Comparing minibinder variants against a DUF1330 protein

The target is a DUF1330 domain-containing protein from Actinomycetes. Its site combines a helical stretch with neighbouring strands, and the binder is a 68-residue miniprotein with two helices. All structures and outcomes here are predicted by computation, and none is measured.

Target sequence: MPAYVIVEAEVQDEAIGLAYWKLAEPSIRQYGGHYLVATKPEVQEGDWPGRAIVLEFPNLDQARTWYDSPEYRAAREIRKTGVKVRLIFAEGMTAA

Starting binder: SPELKKAIKELIIKIMTGIFDKKEKKLKRLLKEARESGDKKKVKKVKKAFRALLDFMQDFFAAIGRMQ

Backbone model:
Amino acid sequence: MPAYVIVEAEVQDEAIGLAYWKLAEPSIRQYGGHYLVATKPEVQEGDWPGRAIVLEFPNLDQARTWYDSPEYRAAREIRKTGVKVRLIFAEGMTAA
Amino acid sequence: SPELKKAIKELIIKIMTGIFDKKEKKLKRLLKEARESGDKKKVKKVKKAFRALLDFMQDFFAAIGRMQ
């Protein structure tokens, strides 16, 4: 079953944001993921100060492997003081 | 072919990443100079350019990620 990583990412420091994305994007591809959404959202209700991001991975185990990978851990260290994130995993409704 | 599409996509990413790196390096230098000068208007202008580069990079990777 496909897995989705749903992220709200608010850049607090633009240089740190750029450094983060430079590491994060290749890590996603390396572990079989790709972007479905990465945009400044049209907010209908509530607060969503950052970009809306949806990643798709082949399954939840692959998304977990990516999240804990050395490559993405390096990106996670960079973003600590400059990108505020809310990040969740969600399984798709259709079986692969 | 899927292999050719993947190879072209990786080449485009490599080329664009080089361009992003050059622009980032220039903006880091300009930001340092603006801060050392004490010119708050110049700092704000350079930060705005950083935001524009970041937004472009994010849009690029979103578009390339949707390519099949």
């Amino acid at each position: 079953m496909p897995a989705y990583v749903i992220v709200e990412a608010e850049v607090q420091d633009e240089a740190i944001g750029l450094a983060y994305w430079k590491l994060a994007e290749p890590s996603i591809r390396q572990y079989g993921g790709h972007y479905l959404v990465a945009t400044k959202p049209e907010v209908q209700e509530g607060d969503w100060p950052g970009r809306a991001i949806v990643l798709e991975f082949p399954n939840l185990d692959q998304a977990r492997t990516w999240y804990d990978s050395p490559e993405y851990r390096a990106a996670r260290e960079i973003r600590k003081t400059g990108v505020k994130v809310r990040l969740i995993f969600a399984e798709g409704m259709t079986a692969a | 072919s899927p292999e050719l599409k993947k190879a072209i996509k990786e080449l485009i990413i490599k080329i664009m990443t080089g361009i992003f790196d050059k622009k980032e390096k220039k903006l880091k230098r300009l930001l340092k100079e603006a801060r050392e000068s004490g010119d708050k208007k110049k700092v704000k202008k350079v930060k705005k350019a950083f935001r524009a580069l970041l937004d472009f990079m994010q849009d690029f990777f979103a578009a390339i990620g949707r390519m099949q």

The target's helical stretch presents E14, A15, G17, L18, W21, K22, E25 and R29, while its strands supply V11, H34 through A38, R51 and I53. Both chains have an R51, so watch which is meant. Each step edits the binder and is compared with the template, the best design so far.

Step 1 makes K28N in the first helix, where the lysine has no lasting contact with the target. The design ranks higher and becomes the template. N28 only grazes target A15, and the distant binder Q68 now rests against target H34. These small changes offer no clear explanation for the gain.

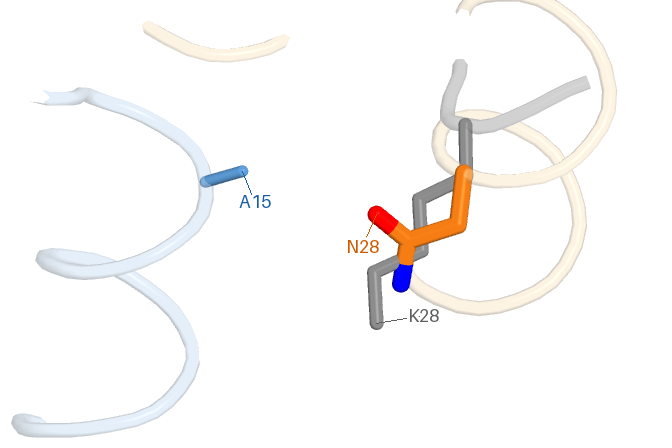
K28N beside target A15, with the old side chain gray, the new one orange and the target blue. These views use one predicted model apiece and draw its polar contacts as dashes; the description keeps to bonds found in a majority of the models.

Step 2 tries L53F/L54F in the second helix. Both leucines touch target L18, and L54 also meets target V11 and W21. This variant ranks far lower, and the template stays. No reliable binding arrangement is predicted. The rings may be too bulky, though the pair cannot tell us which matters more.

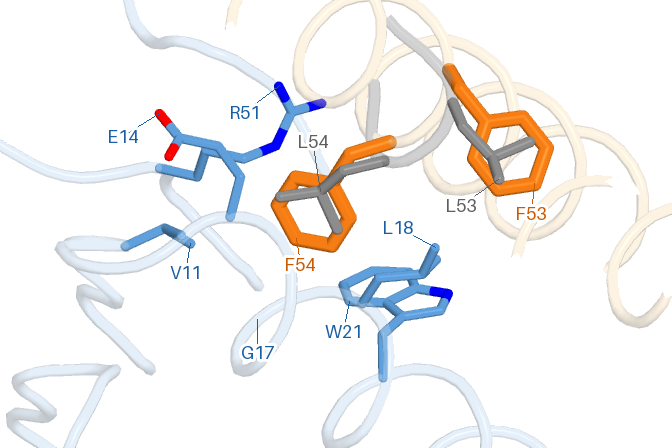
L53F/L54F with target V11, G17, L18 and W21.

Step 3 combines L54W/M57I/F61Y. In the template, L54 lies against target V11, L18 and W21, M57 against target L18, W21 and K22, and F61 against target E25. The result ranks far lower. The binder's placement is too uncertain to read contacts from. Crowding by the tryptophan is plausible, but either companion edit could contribute.

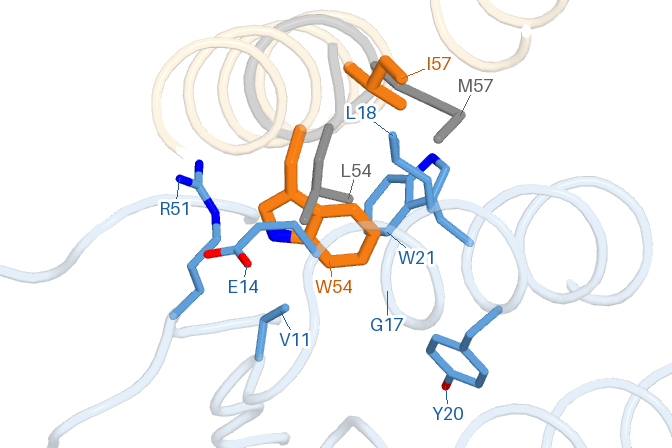
L54W/M57I among target V11, G17, L18 and W21.

Step 4 introduces charges with F50R/Q68E. F50 covers target E14, A15 and L18, while the terminal Q68 hydrogen bonds to target H34. The pair ranks lower and is dropped, again without a dependable model of the complex. Arginine may be a poor match for the nonpolar A15 and L18, although its effect is not isolated.

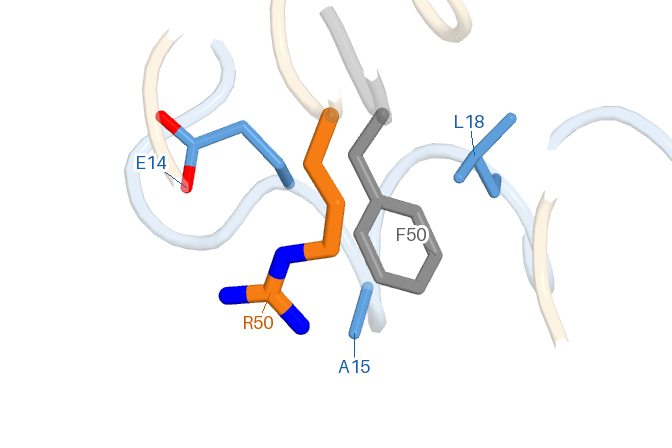
F50R next to target E14, A15 and L18.

Step 5 is M57Q/Q58Y/A62V. M57 touches target L18, W21 and K22, Q58 touches target W21 and hydrogen bonds to target R51, and A62 brushes target Y35 and A38. Together the edits rank lower. Y58 reaches target W21, A38, R51 and I53, and V62 meets target V37 and A38, but Q57 keeps only W21, and binder D59 loses its salt bridge to target R51. Giving up methionine's nonpolar packing may outweigh the added contacts.

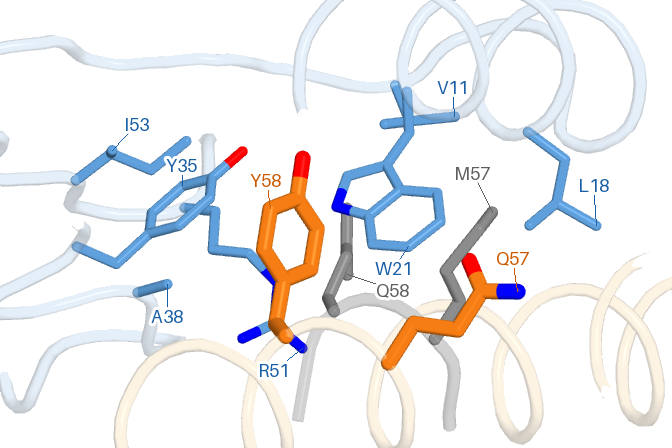
M57Q/Q58Y with target L18, W21, A38, R51 and I53.

Step 6 makes the single edit F50M, replacing the ring over target E14, A15 and L18. It ranks far higher, and M50 joins N28 in the template. Methionine touches the same residues, and some contacts elsewhere disappear, including the salt bridge from binder D21 to target K22, so contacts alone do not account for the result. Perhaps a flexible, unbranched nonpolar chain follows this surface more comfortably.

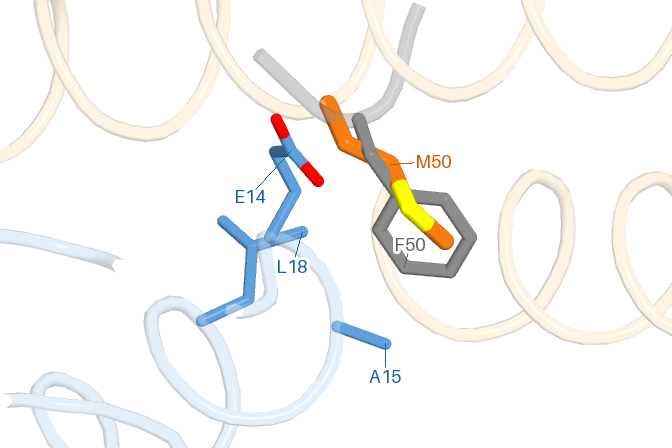
F50M against target E14, A15 and L18.

Step 7 tests E24R/R51P/F61I. E24 touches target L18 and forms a salt bridge with target K22. Binder R51 pairs with target E14 and hydrogen bonds to the backbone of target V11, while F61 contacts target E25 and Y35. The design ranks lower. R24 brings a positive charge near K22, P51 retains only packing against E14, and I61 meets target W21 and Y35. Repulsion, the lost polar bonds and proline's tendency to disturb helices are all possible causes.

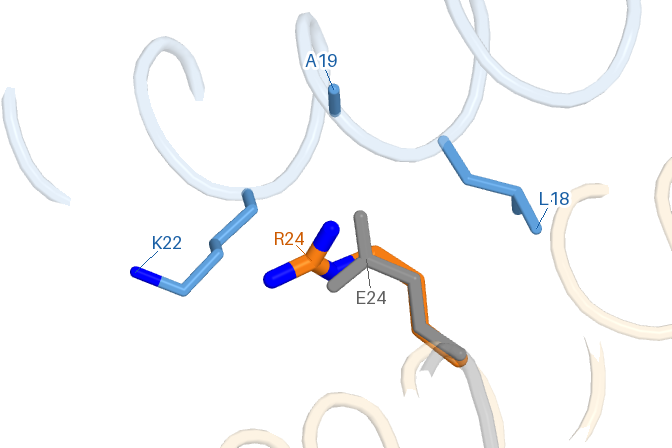
E24R near target L18, A19 and K22.

Step 8 brings E24Y/L31N/D59A. E24 sits against target L18 and K22, L31 skims target A15, and D59 pairs with target R51. This combination also ranks lower. Y24 spreads over target L18, A19 and K22, N31 still skims A15, and A59 has no stable partner. Removing the salt bridges of both acids may be the cost, even though binder D21 regains its own with K22.

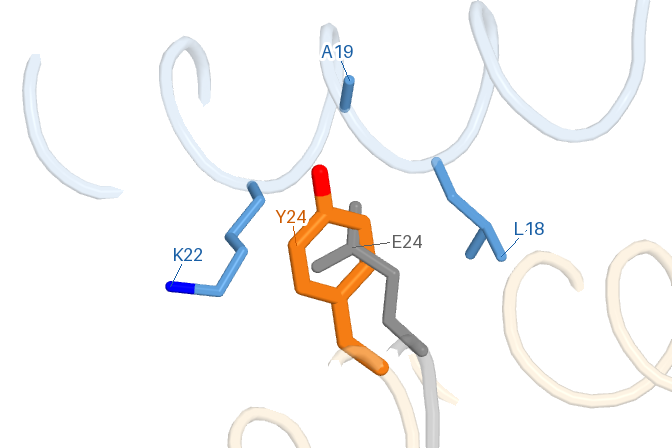
E24Y alongside target L18, A19 and K22.

Step 9 makes E24V alone, replacing the glutamate that touches target L18 and pairs with target K22. The rank is about the same, and the template keeps E24. Valine holds the L18 contact without the salt bridge. That bridge therefore seems dispensable, and its loss alone is unlikely to explain steps 7 and 8.

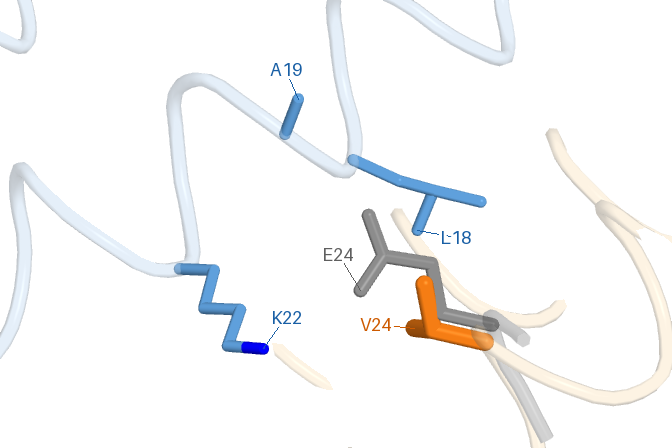
E24V facing target L18, A19 and K22.

Step 10 pairs Q58Y/F61A. Q58 contacts target W21 and R51, with a hydrogen bond to the latter, and F61 leans on target E25 and Y35. The variant ranks far higher, and both edits enter the template. Y58 spans target W21, Y35, A38, R51 and I53, while A61 keeps the Y35 contact and binder F20 gains W21. The tyrosine probably packs across helix and strands together, perhaps helped by a smaller neighbour. Notice that Q58Y was also in step 5: a combination's rank is no verdict on each member.

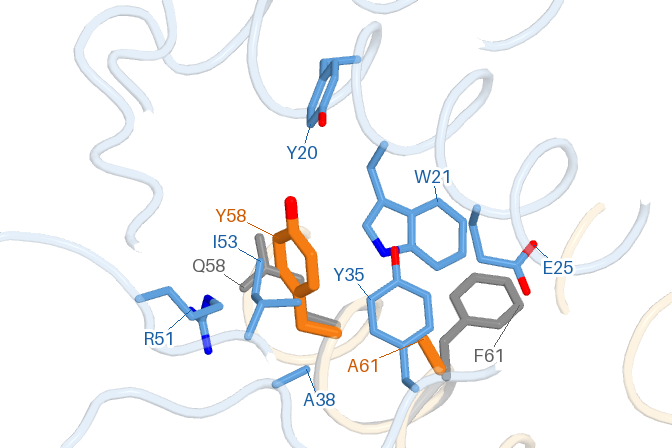
Q58Y/F61A with target W21, E25, Y35, A38, R51 and I53.

Step 11 applies R35K/A61S/Q68N. Of these binder residues, only A61 has a steady partner, target Y35. The design ranks roughly level with the template, which is retained. S61 keeps Y35 and hydrogen bonds to target W21, N68 hydrogen bonds to target H34, and K35 makes no lasting contact. The new bonds may do little more than replace bonds to water.

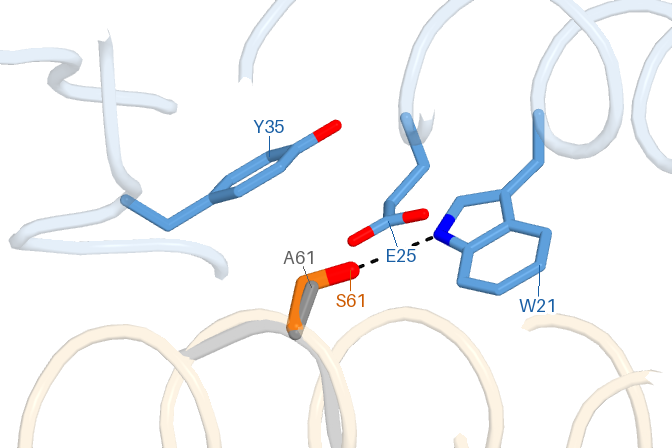
A61S beside target W21, E25 and Y35.

Step 12 isolates L54F, at a leucine nestled among target V11, G17, L18 and W21. It ranks far lower. F54 keeps V11, G17 and L18 but loses W21, and binder R51 loses its hydrogen bond to the V11 backbone. A ring probably fits this hollow poorly and displaces the helix, which agrees with steps 2 and 3.

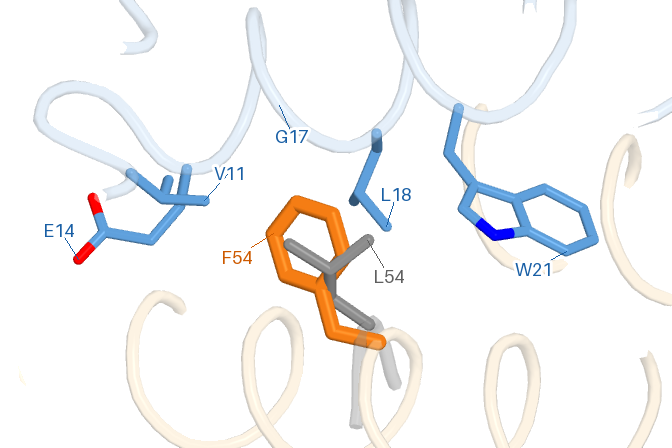
L54F amid target V11, E14, G17, L18 and W21.

Step 13 shortens two acidic residues with E24S/D55G. E24 touches target L18 and pairs with target K22, while D55 forms salt bridges with target K40 and R51. The ranking hardly moves, and neither edit is kept. S24 and G55 make only glancing contact with target L18 and R51, respectively, suggesting that these salt bridges add little. Binder R51 again loses its bond to target V11, so that loss alone probably does not explain step 12.

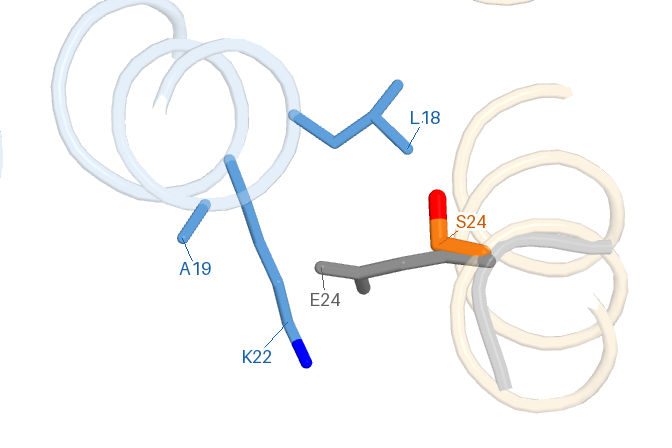
E24S with target L18, A19 and K22.

Step 14 makes I15V/A62V/R66K. Binder I15 has no regular target contact, A62 lightly touches target Y35 and A38, and R66 hydrogen bonds to the backbone of target L36. The set ranks higher and becomes the template. V62 settles against target L36, V37 and A38, whereas V15 and K66 have no steady partners. Fuller nonpolar packing on the strand is the likeliest reason, although A62V is not tested alone.

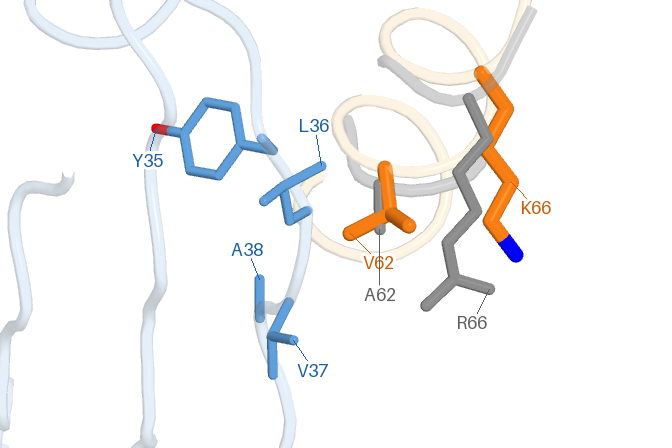
A62V/R66K along target Y35, L36, V37 and A38.

Step 15 tries M50I/M57I/Y58H. M50 covers target E14, A15 and L18, M57 covers target L18 and W21, and Y58 extends from target W21 onto the strands. The outcome is a far lower rank. I50 loses A15, I57 loses L18, and H58 loses target Y35 and I53 while hydrogen bonding to target R51. Each replacement is shorter, so reduced packing is a likely cause, though the blame cannot be divided.

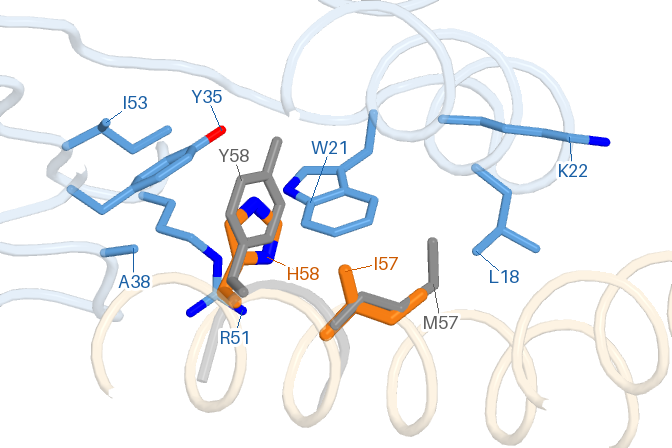
M57I/Y58H with target L18, W21, Y35, A38, R51 and I53.

Step 16 is the single edit A61M, where alanine touches target Y35. The design ranks far lower. M61 reaches target W21, E25 and Y35, but binder M57 loses target L18 and binder V62 loses target L36. The longer side chain appears to gain contacts at its neighbours' expense, consistent with the tolerance of serine in step 11.

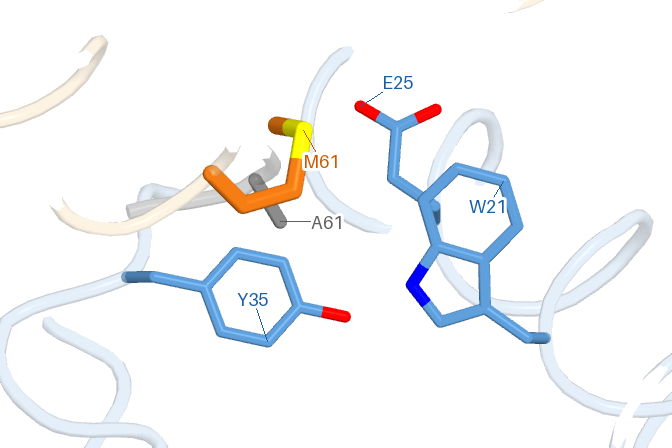
A61M among target W21, E25 and Y35.

The best design overall is the template from step 14, carrying I15V/K28N/F50M/Q58Y/F61A/A62V/R66K. It ranks far higher than the start, and its interface is predicted with confidence.

Final binder: SPELKKAIKELIIKVMTGIFDKKEKKLNRLLKEARESGDKKKVKKVKKAMRALLDFMYDFAVAIGKMQ

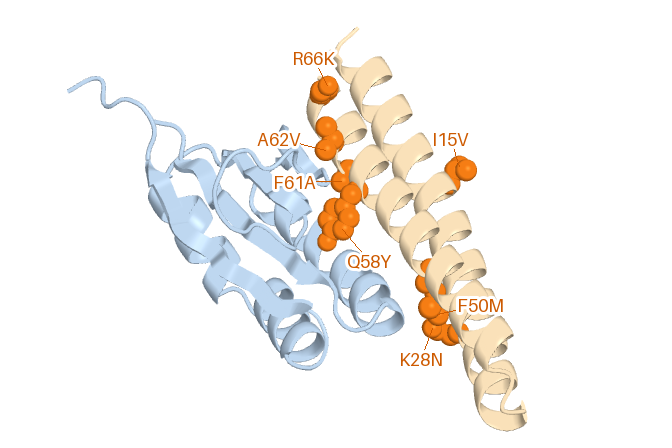
The final complex, with the target pale blue, the binder pale orange and side chains that differ from the start as orange spheres.

Against this target, the predictions favor a second helix with a largely nonpolar face of carefully matched sizes. Single edits give the firmest support: methionine at binder position 50, over target E14, A15 and L18, leucine at 54, among target V11, G17, L18 and W21, and a small residue at 61, beside target Y35. Combined edits point to methionine at 57, tyrosine at 58 linking target W21 to the strands, and valine at 62. Asparagine at 28 helps for unclear reasons, and arginine at 51 is reasonable to keep opposite target E14.

The salt bridges from binder positions 24 and 55 look optional, and extra hydrogen bonds from 61 and 68 bring no evident gain in predicted binding. The predictions argue most clearly against aromatic rings at 54 and a long side chain at 61. More tentatively, they disfavor arginine at 24 or 50, proline at 51, and replacements at 57 or 58 that give up nonpolar packing.